# Nanobody variants against a Bacteroidales PPM-type phosphatase domain

The target was a PPM-type phosphatase domain-containing protein from Bacteroidales, and the sequence used may represent a single domain of it. The site was a helical surface with a mix of acidic, polar and hydrophobic side chains.

Target sequence: MRYVYNQTVKGASHADAGKECQDASLSWTDDDLAIIVVSDGHSGEKHSNSATGAALASQITQNHLREFCNDVDAKWLSHQSDDNIKRLCTSILAEWTREIDELEEGADIVSYGCTLIAFAQTKHFWFALQIGDGRCVMQNKAGEWIQPIPWDDRCILNMTTSLCDENAANEFRFAYGDVESIPKAVFLCSDGIDGTFGSGELLYGFYGNIIKSINDDGIENVVSQLPEVLSHYSRTVSKDDMSIAFVLNDT

Starting nanobody (VHH) sequence: QVQLQESGGGLVQAGGSLRLSCTTSGFTSIIFSVSWFRQAPGEEREFVGAISRRSGSTDYADSVKGRFTISRDNAKNTFYLQMNSLKTEDTAVYYCAASKYLIRLFIEDYDYWGQGTQVTVSS

Modelled complex:
């Protein structure tokens, strides 16, 4: 049985300051398609509308991925796959920019700055795209934990690439595969999660524990506790907004 | 208030068996899992195994799979760690711990701990 889920919780810093959550996450699924999206709105005075930017980015991306996956056949992976994904990323960025201008004529795009990470899977292929930090982590069919999207060395300290960057269209990174490489599990997170567990064995352990608990005690029982678990780690470790989204494929 | 007390530790020859008990009190509907940890001298405390109060499902560290079994007795409010085919490297202080989450957390995130019981396996 396939499970698709997302959860965002406001971080302890924002809760203590009486501020809104600046993360957003969405998930969508039907018989043939699963989509997960996470966006992290930038902190700071110059990004005063970043919660709105993240929410728009998440919704626009989900819509574009649904349209893209419904319009492509299984053969697009055989040629020009990089170009197709680049055009998809460009169209997301273009619509995000247009919708911000419609909300606020002459808007300062920097004030809406956010990251974006998304994954889509059909019966025939998968792909993931990313600008900024956060992580896409997979458990492949062999049970190995991998991070298929190349890391961007510009994401150091508190710096990251962003949808609001002047050259954002060229800052997207992506990965894809065919039916033989559809993973057992995919997890997306905002940097509140990998700020808690890091990017290696502890993070894989946390995700593996989620999978194990779902298998043992059922999806509804486990996901009902996930907001409190994320809030606990935000309070005790990262202080940041916490977003997680996942696809678990029945194997 | 939630309390845990380990017992049943002692000296045992390699290849032997020992059963540890974790007697609990103050457990309410908010406690969802019980885990066993162990710590050898000079080493970090490590996970041994866990049981879900809700489902009874168990999980074990690779080093003890097939040799150790966790069970419970609701009438006695007690969880057991049955240790078979003991090895000298199983020598440690054994702790039970409880969590209000179904998701198994890391050691620093457990809310409630017992005082520990010593297990010594001689060759």
């Amino acid at each position: 049985m396939r499970y698709v889920y997302n959860q965002t919780v406001k971080g302890a810093s924002h809760a203590d300051a009486g501020k809104e959550c600046q993360d957003a996450s969405l998930s969508w699924t039907d018989d043939d398609l699963a989509i997960i999206v996470v966006s992290d709105g930038h902190s700071g005075e110059k990004h005063s509308n970043s919660a709105t930017g993240a929410a728009l980015a998440s919704q626009i991306t989900q819509n574009h991925l649904r349209e893209f996956c419904n319009d492509v056949d299984a053969k697009w992976l055989s040629h020009q796959s990089d170009d197709n994904i680049k055009r998809l990323c460009t169209s997301i960025l273009a619509e995000w920019t247009r919708e911000i201008d419609e909300l606020e004529e002459g808007a300062d795009i920097v004030s809406y700055g956010c990251t974006l990470i998304a994954f889509a899977q059909t019966k025939h292929f998968w792909f993931a795209l990313q600008i900024g930090d956060g992580r896409c982590v997979m458990q492949n069919k062999a049970g190995e934990w991998i991070q298929p999207i190349p890391w961007d060395d510009r994401c150091i300290l508190n710096m990251t690439t962003s949808l609001c960057d002047e050259n954002a269209a060229n800052e997207f990174r992506f990965a894809y595969g065919d039916v033989e490489s559809i993973p057992k599990a995919v997890f997306l997170c905002s940097d509140g999660i990998d700020g808690t567990f890091g990017s290696g064995e502890l993070l894989y352990g946390f995700y593996g524990n989620i999978i194990k608990s779902i298998n043992d005690d059922g999806i509804e029982n486990v996901v009902s506790q996930l907001p409190e678990v994320l809030s606990h780690y935000s309070r005790t470790v990262s202080k940041d907004d916490m977003s997680i989204a996942f696809v678990l494929n029945d194997t | 208030q939630v309390q845990l007390q380990e017992s049943g530790g002692g000296l045992v020859q390699a290849g032997g068996s020992l059963r540890l008990s974790c007697t609990t009190s103050g457990f309410t509907s908010i406690i969802f899992s019980v885990s066993w940890f162990r710590q050898a001298p000079g080493e970090e405390r490590e996970f041994v195994g866990a049981i879900s109060r809700r489902s009874g499902s168990t999980d074990y560290a690779d080093s003890v799979k097939g040799r150790f079994t966790i069970s419970r007795d609701n009438a006695k409010n007690t969880f057991y760690l049955q240790m078979n085919s003991l090895k000298t490297e199983d020598t440690a202080v054994y702790y039970c711990a409880a969590s209000k989450y179904l998701i198994r957390l890391f050691i620093e995130d457990y809310d409630y701990w017992g005082q520990g019981t010593q297990v010594t396996v001689s060759s």

All structures and binding effects described here were computed, and none was measured. Residues are numbered sequentially along each chain, without an antibody numbering scheme.

In the starting model, the binder's CDR2 loop lay against target K212, D216, D217 and N221. Its CDR3 loop covered a neighbouring surface that included target F206, N209, I210, Q225, E228, H232 and Y233. Each design was made from the current lead, initially the starting nanobody, and compared with it. All mutations were in the binder.

1. R104T changed a CDR3 arginine that rested against target N209 and hydrogen-bonded to it through both backbone and side chain. The design scored about level with the current lead and was not kept. Threonine retained only the backbone bond, while nearby contacts shifted: binder I103, for example, left target N209 and V222 and met F206. The arginine side chain therefore seemed to add little overall.

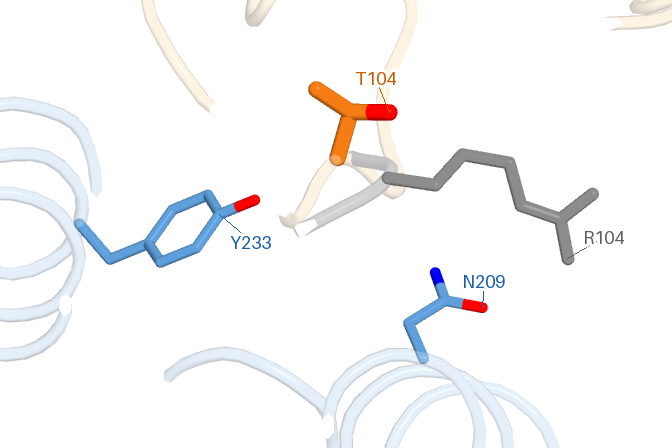
R104T beside target N209 and Y233, with the old side chain in gray, the new one in orange and target residues in blue. Dashes in these pictures mark polar contacts in a single prediction; the discussion ignores those that don't recur across predictions.

2. D109F replaced a CDR3 aspartate that hydrogen-bonded to target H232 and Y233 and leaned on the tyrosine. This design was predicted to bind worse, and the current lead stood. The phenylalanine could not be placed reliably. Its side chain cannot accept the aspartate's hydrogen bonds, which may account for the decline.

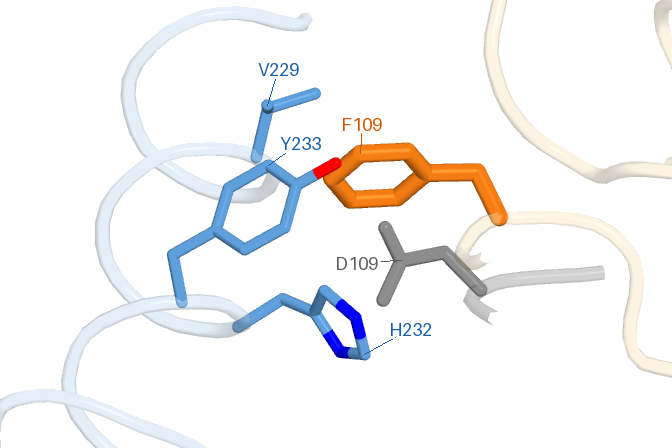
D109F, superimposed on the earlier design's pose, with target V229, H232 and Y233.

3. K100Y altered a CDR3 lysine that formed a salt bridge with target E228 and a backbone hydrogen bond with target Q225. It scored far below the current lead and was dropped. The model gave no dependable binding geometry. Removing the positive charge opposite the glutamate was a likely cause, although the bulk of the ring could also have mattered.

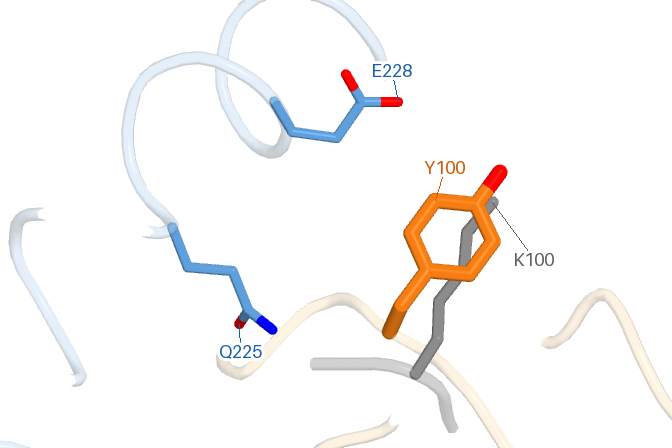
K100Y with target Q225 and E228.

4. S55F put phenylalanine in place of a CDR2 serine that hydrogen-bonded to target D217. Predicted binding was much worse, so serine stayed. The new arrangement was uncertain, but a small hydroxyl suits a carboxylate partner, and a large nonpolar ring probably both removed that pairing and crowded the loop.

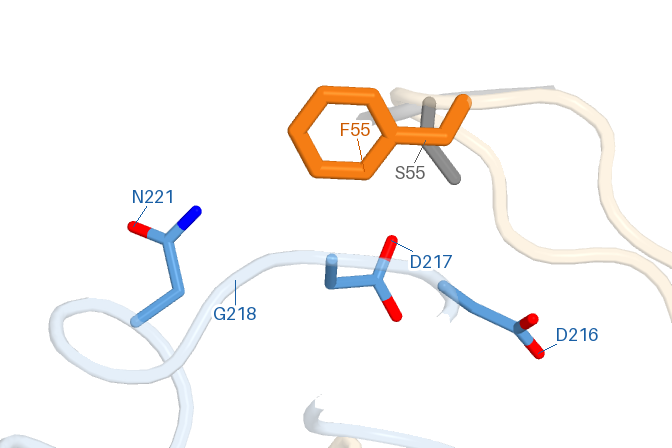
S55F near target D216, D217, G218 and N221.

5. F106P exchanged a CDR3 phenylalanine that sat against target F197, L202 and F206. The design scored far above the current lead and took its place. Proline gave up those hydrophobic contacts and only grazed target Y233. In CDR2, binder R54 gained a salt bridge to target D217 and a hydrogen bond to its backbone, while in CDR3, L102 stopped packing against target Q225. Proline's own contacts did not explain the gain. By restricting the backbone, it may have favored a CDR3 shape that seated the rest of the binder better.

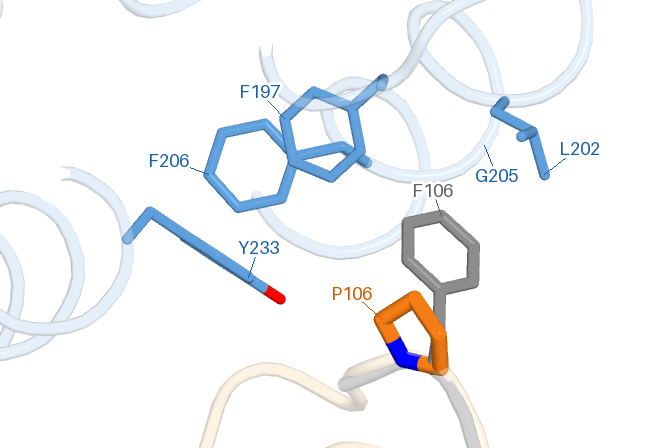
F106P with target F197, L202, G205, F206 and Y233.

6. S52H, made with F106P now in place, changed another CDR2 serine that hydrogen-bonded to target D217. The result fell far below the current lead and was set aside. No trustworthy pose emerged. Histidine can also form hydrogen bonds, so the position may depend on serine's small size and short reach as well as its polarity.

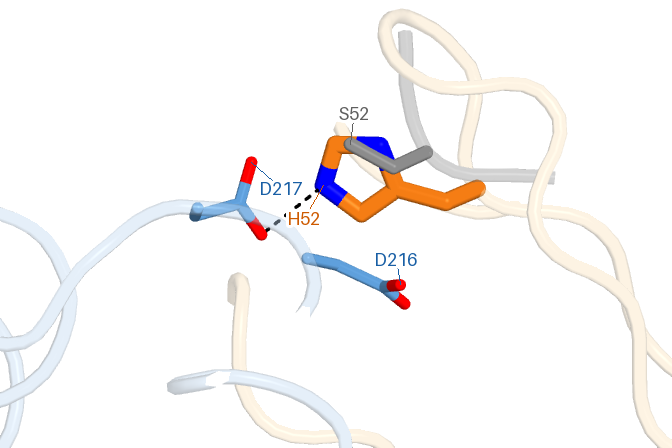
S52H beside target D216 and D217.

7. R54G removed the CDR2 side chain that formed a salt bridge with target D217, hydrogen-bonded to its backbone and lay against target N221. The design was predicted to bind far worse and was not retained. Glycine made no lasting contact with the target. Binder L105 also lost its packing with target F206, although binder L102 regained packing with target Q225. The loss of arginine's contacts, perhaps along with a more flexible loop, was the likely explanation.

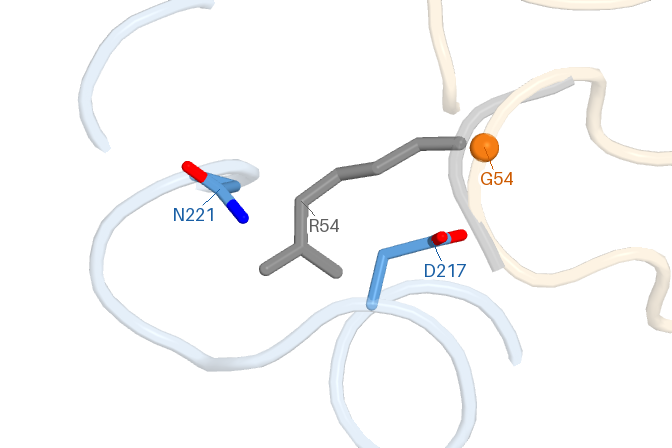
R54G with target D217 and N221.

8. F32Q+L102S combined mutations in CDR1 and CDR3. Binder F32 had only brushed target Q225, whereas binder L102 had packed against target D217 and N221 and made backbone hydrogen bonds to target S213 and Q225. The pair scored below the current lead and was discarded. Q32 lightly touched target N221 and Q225, and S102 kept the backbone bonds while adding hydrogen bonds to those same amides. However, target D217 lost its salt bridge with binder R54 and its bond to the backbone of binder S55, and target Q225 lost its bond to the backbone of binder K100. The new polar contacts apparently did not make up for the losses, though this design alone could not separate the mutations.

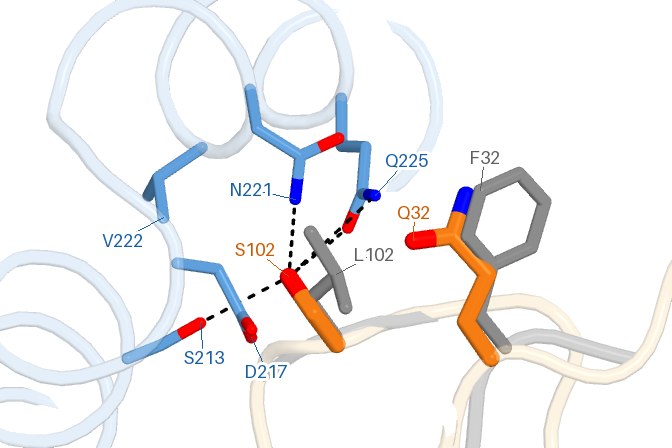
F32Q+L102S with target S213, D217, N221, V222 and Q225.

9. S52F+S57V replaced two CDR2 serines, the first hydrogen-bonded to target D217 and the second resting on target D216. Predicted binding was far worse, and neither mutation was carried forward. The model left both new residues without a reliable position. The result was consistent with S52H, which also put a ring at position 52, but valine may have contributed.

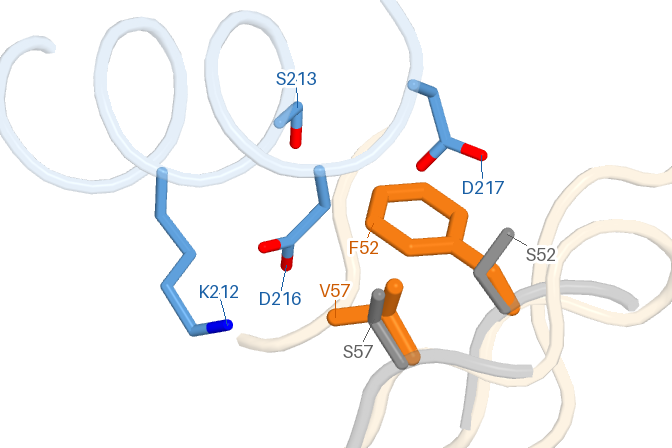
S52F+S57V, superimposed on the earlier design's pose, with target K212, S213, D216 and D217.

10. L102S was made alone, replacing the leucine that lay against target D217 and N221 and bonded through its backbone to target S213 and Q225. It scored far below the current lead, so leucine remained. The binding geometry was unresolved, but the drop suggested that leucine's bulk and packing mattered even among polar neighbours. The smaller decline in design 8 implied that F32Q had softened the effect there.

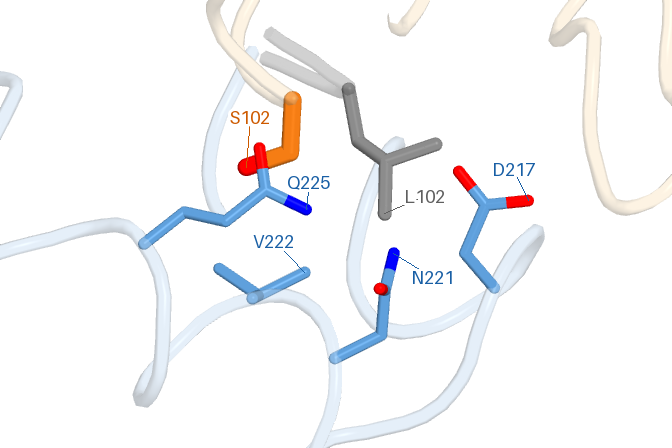
L102S near target D217, N221, V222 and Q225.

11. R53K+D109N changed a CDR2 arginine with no consistent target contact and the CDR3 aspartate that bonded to target H232 and Y233. The design was predicted to bind better and became the current lead. K53 likewise made no stable contact, and N109 kept only the hydrogen bond to target H232. These contacts did not explain the improvement, and neither mutation was tested alone. Taken with D109F, the result suggested that position 109 suited a polar side chain but did not require a negative charge.

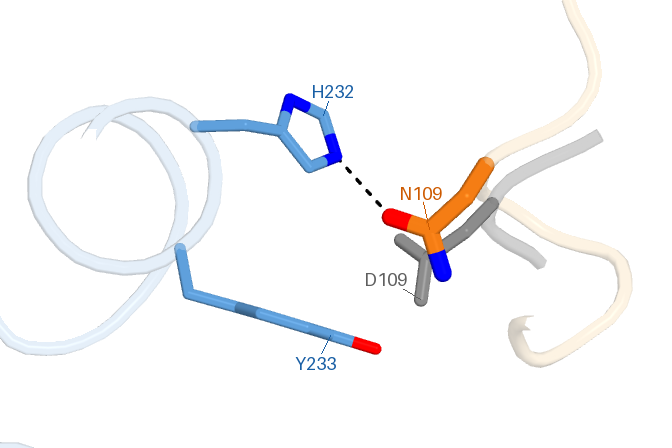
D109N with target H232 and Y233.

12. F32Q+S57A altered the CDR1 phenylalanine that skimmed target Q225 and the CDR2 serine that sat against target D216. Predicted binding was essentially unchanged, and the current lead was retained. Q32 still brushed target Q225, and A57 still rested on target D216. Unless their effects cancelled, neither the aromatic ring nor the hydroxyl seemed to contribute much.

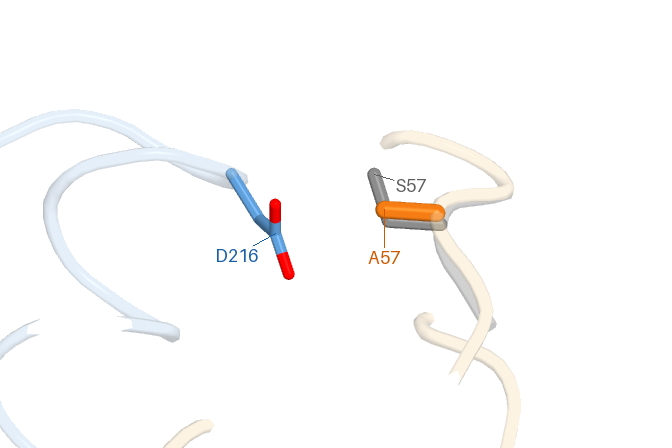
S57A beside target D216.

13. T58W replaced a CDR2 threonine whose backbone hydrogen-bonded to target K212. The design scored far below the current lead and went no further. Tryptophan kept that bond, but binder S55 lost its backbone bond to target D217. This small change in contacts only partly explained so large a drop. The bulky indole may have disturbed the shape of CDR2.

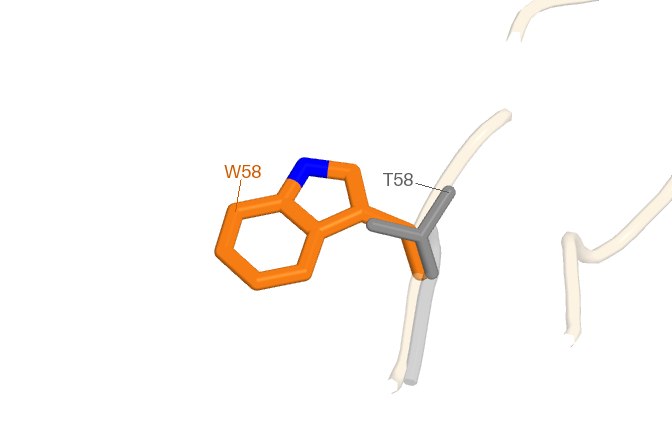
T58W, with no target residue near enough to be drawn.

14. S57G removed the CDR2 serine side chain that rested on target D216. It scored above the current lead and was adopted. Glycine made only slight contact with that aspartate, while binder S55 gained packing against target D217 and binder R104 against target N209. Extra room or backbone freedom may have let the loop settle closer to target D217.

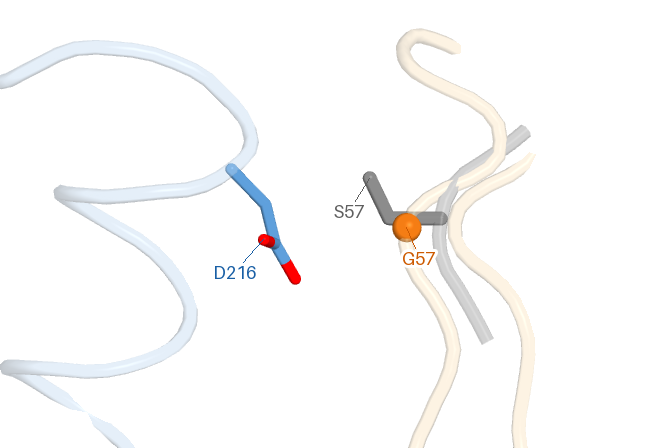
S57G beside target D216.

15. S55N+P106Y changed the CDR2 serine that engaged target D217 through packing and through backbone and side-chain hydrogen bonds, along with the CDR3 proline that grazed target Y233. The design was predicted to bind much worse and was not kept. Neither new residue could be positioned with confidence. Either mutation could have been responsible, since a larger residue at 55 and an aromatic residue at 106 had each fared poorly before.

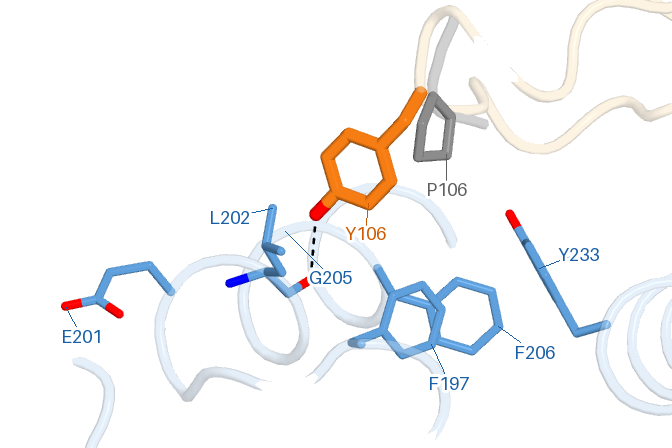
P106Y with target F197, E201, L202, G205, F206 and Y233.

The best design overall was design 14, which carried R53K+S57G+F106P+D109N. It was predicted to bind far better than the starting nanobody, and its interface was modelled with confidence.

Final sequence: QVQLQESGGGLVQAGGSLRLSCTTSGFTSIIFSVSWFRQAPGEEREFVGAISKRSGGTDYADSVKGRFTISRDNAKNTFYLQMNSLKTEDTAVYYCAASKYLIRLPIENYDYWGQGTQVTVSS

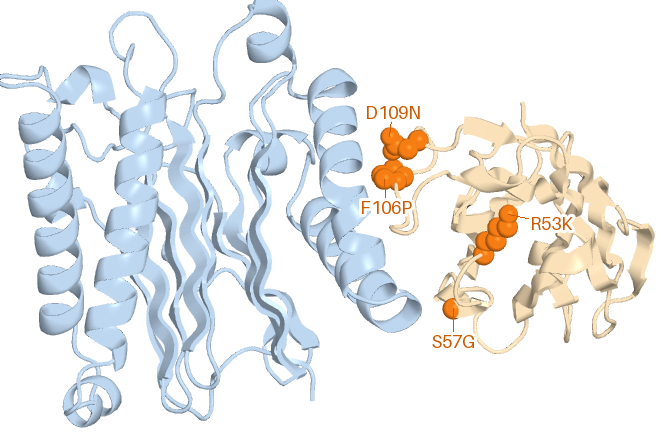
The whole final complex, with the target in pale blue, the binder in pale orange and side chains that differ from the start as orange spheres.

The predictions favored a compact CDR2 gathered around target D217. Binder S52 and S55 supplied small hydroxyl groups for hydrogen bonding, and R54 laid a long side chain against target D217 and N221, although its salt bridge was absent from the final model. Glycine was preferred to serine at binder position 57, next to T58 and D59, which met target K212.

In CDR3, the predictions favored a positive K100 opposite target E228, a hydrophobic L102, proline at 106 and a polar residue at 109 able to bond to target H232. Binder Y101, I103 and L105 covered a surface including target F206, I210, V222 and V229, but were never varied. Position 104 tolerated threonine, with its backbone bond to target N209 intact. The predictions argued against bulky rings at binder positions 52, 55, 58, 100, 106 and 109, and against cutting R54 down to glycine or L102 down to serine.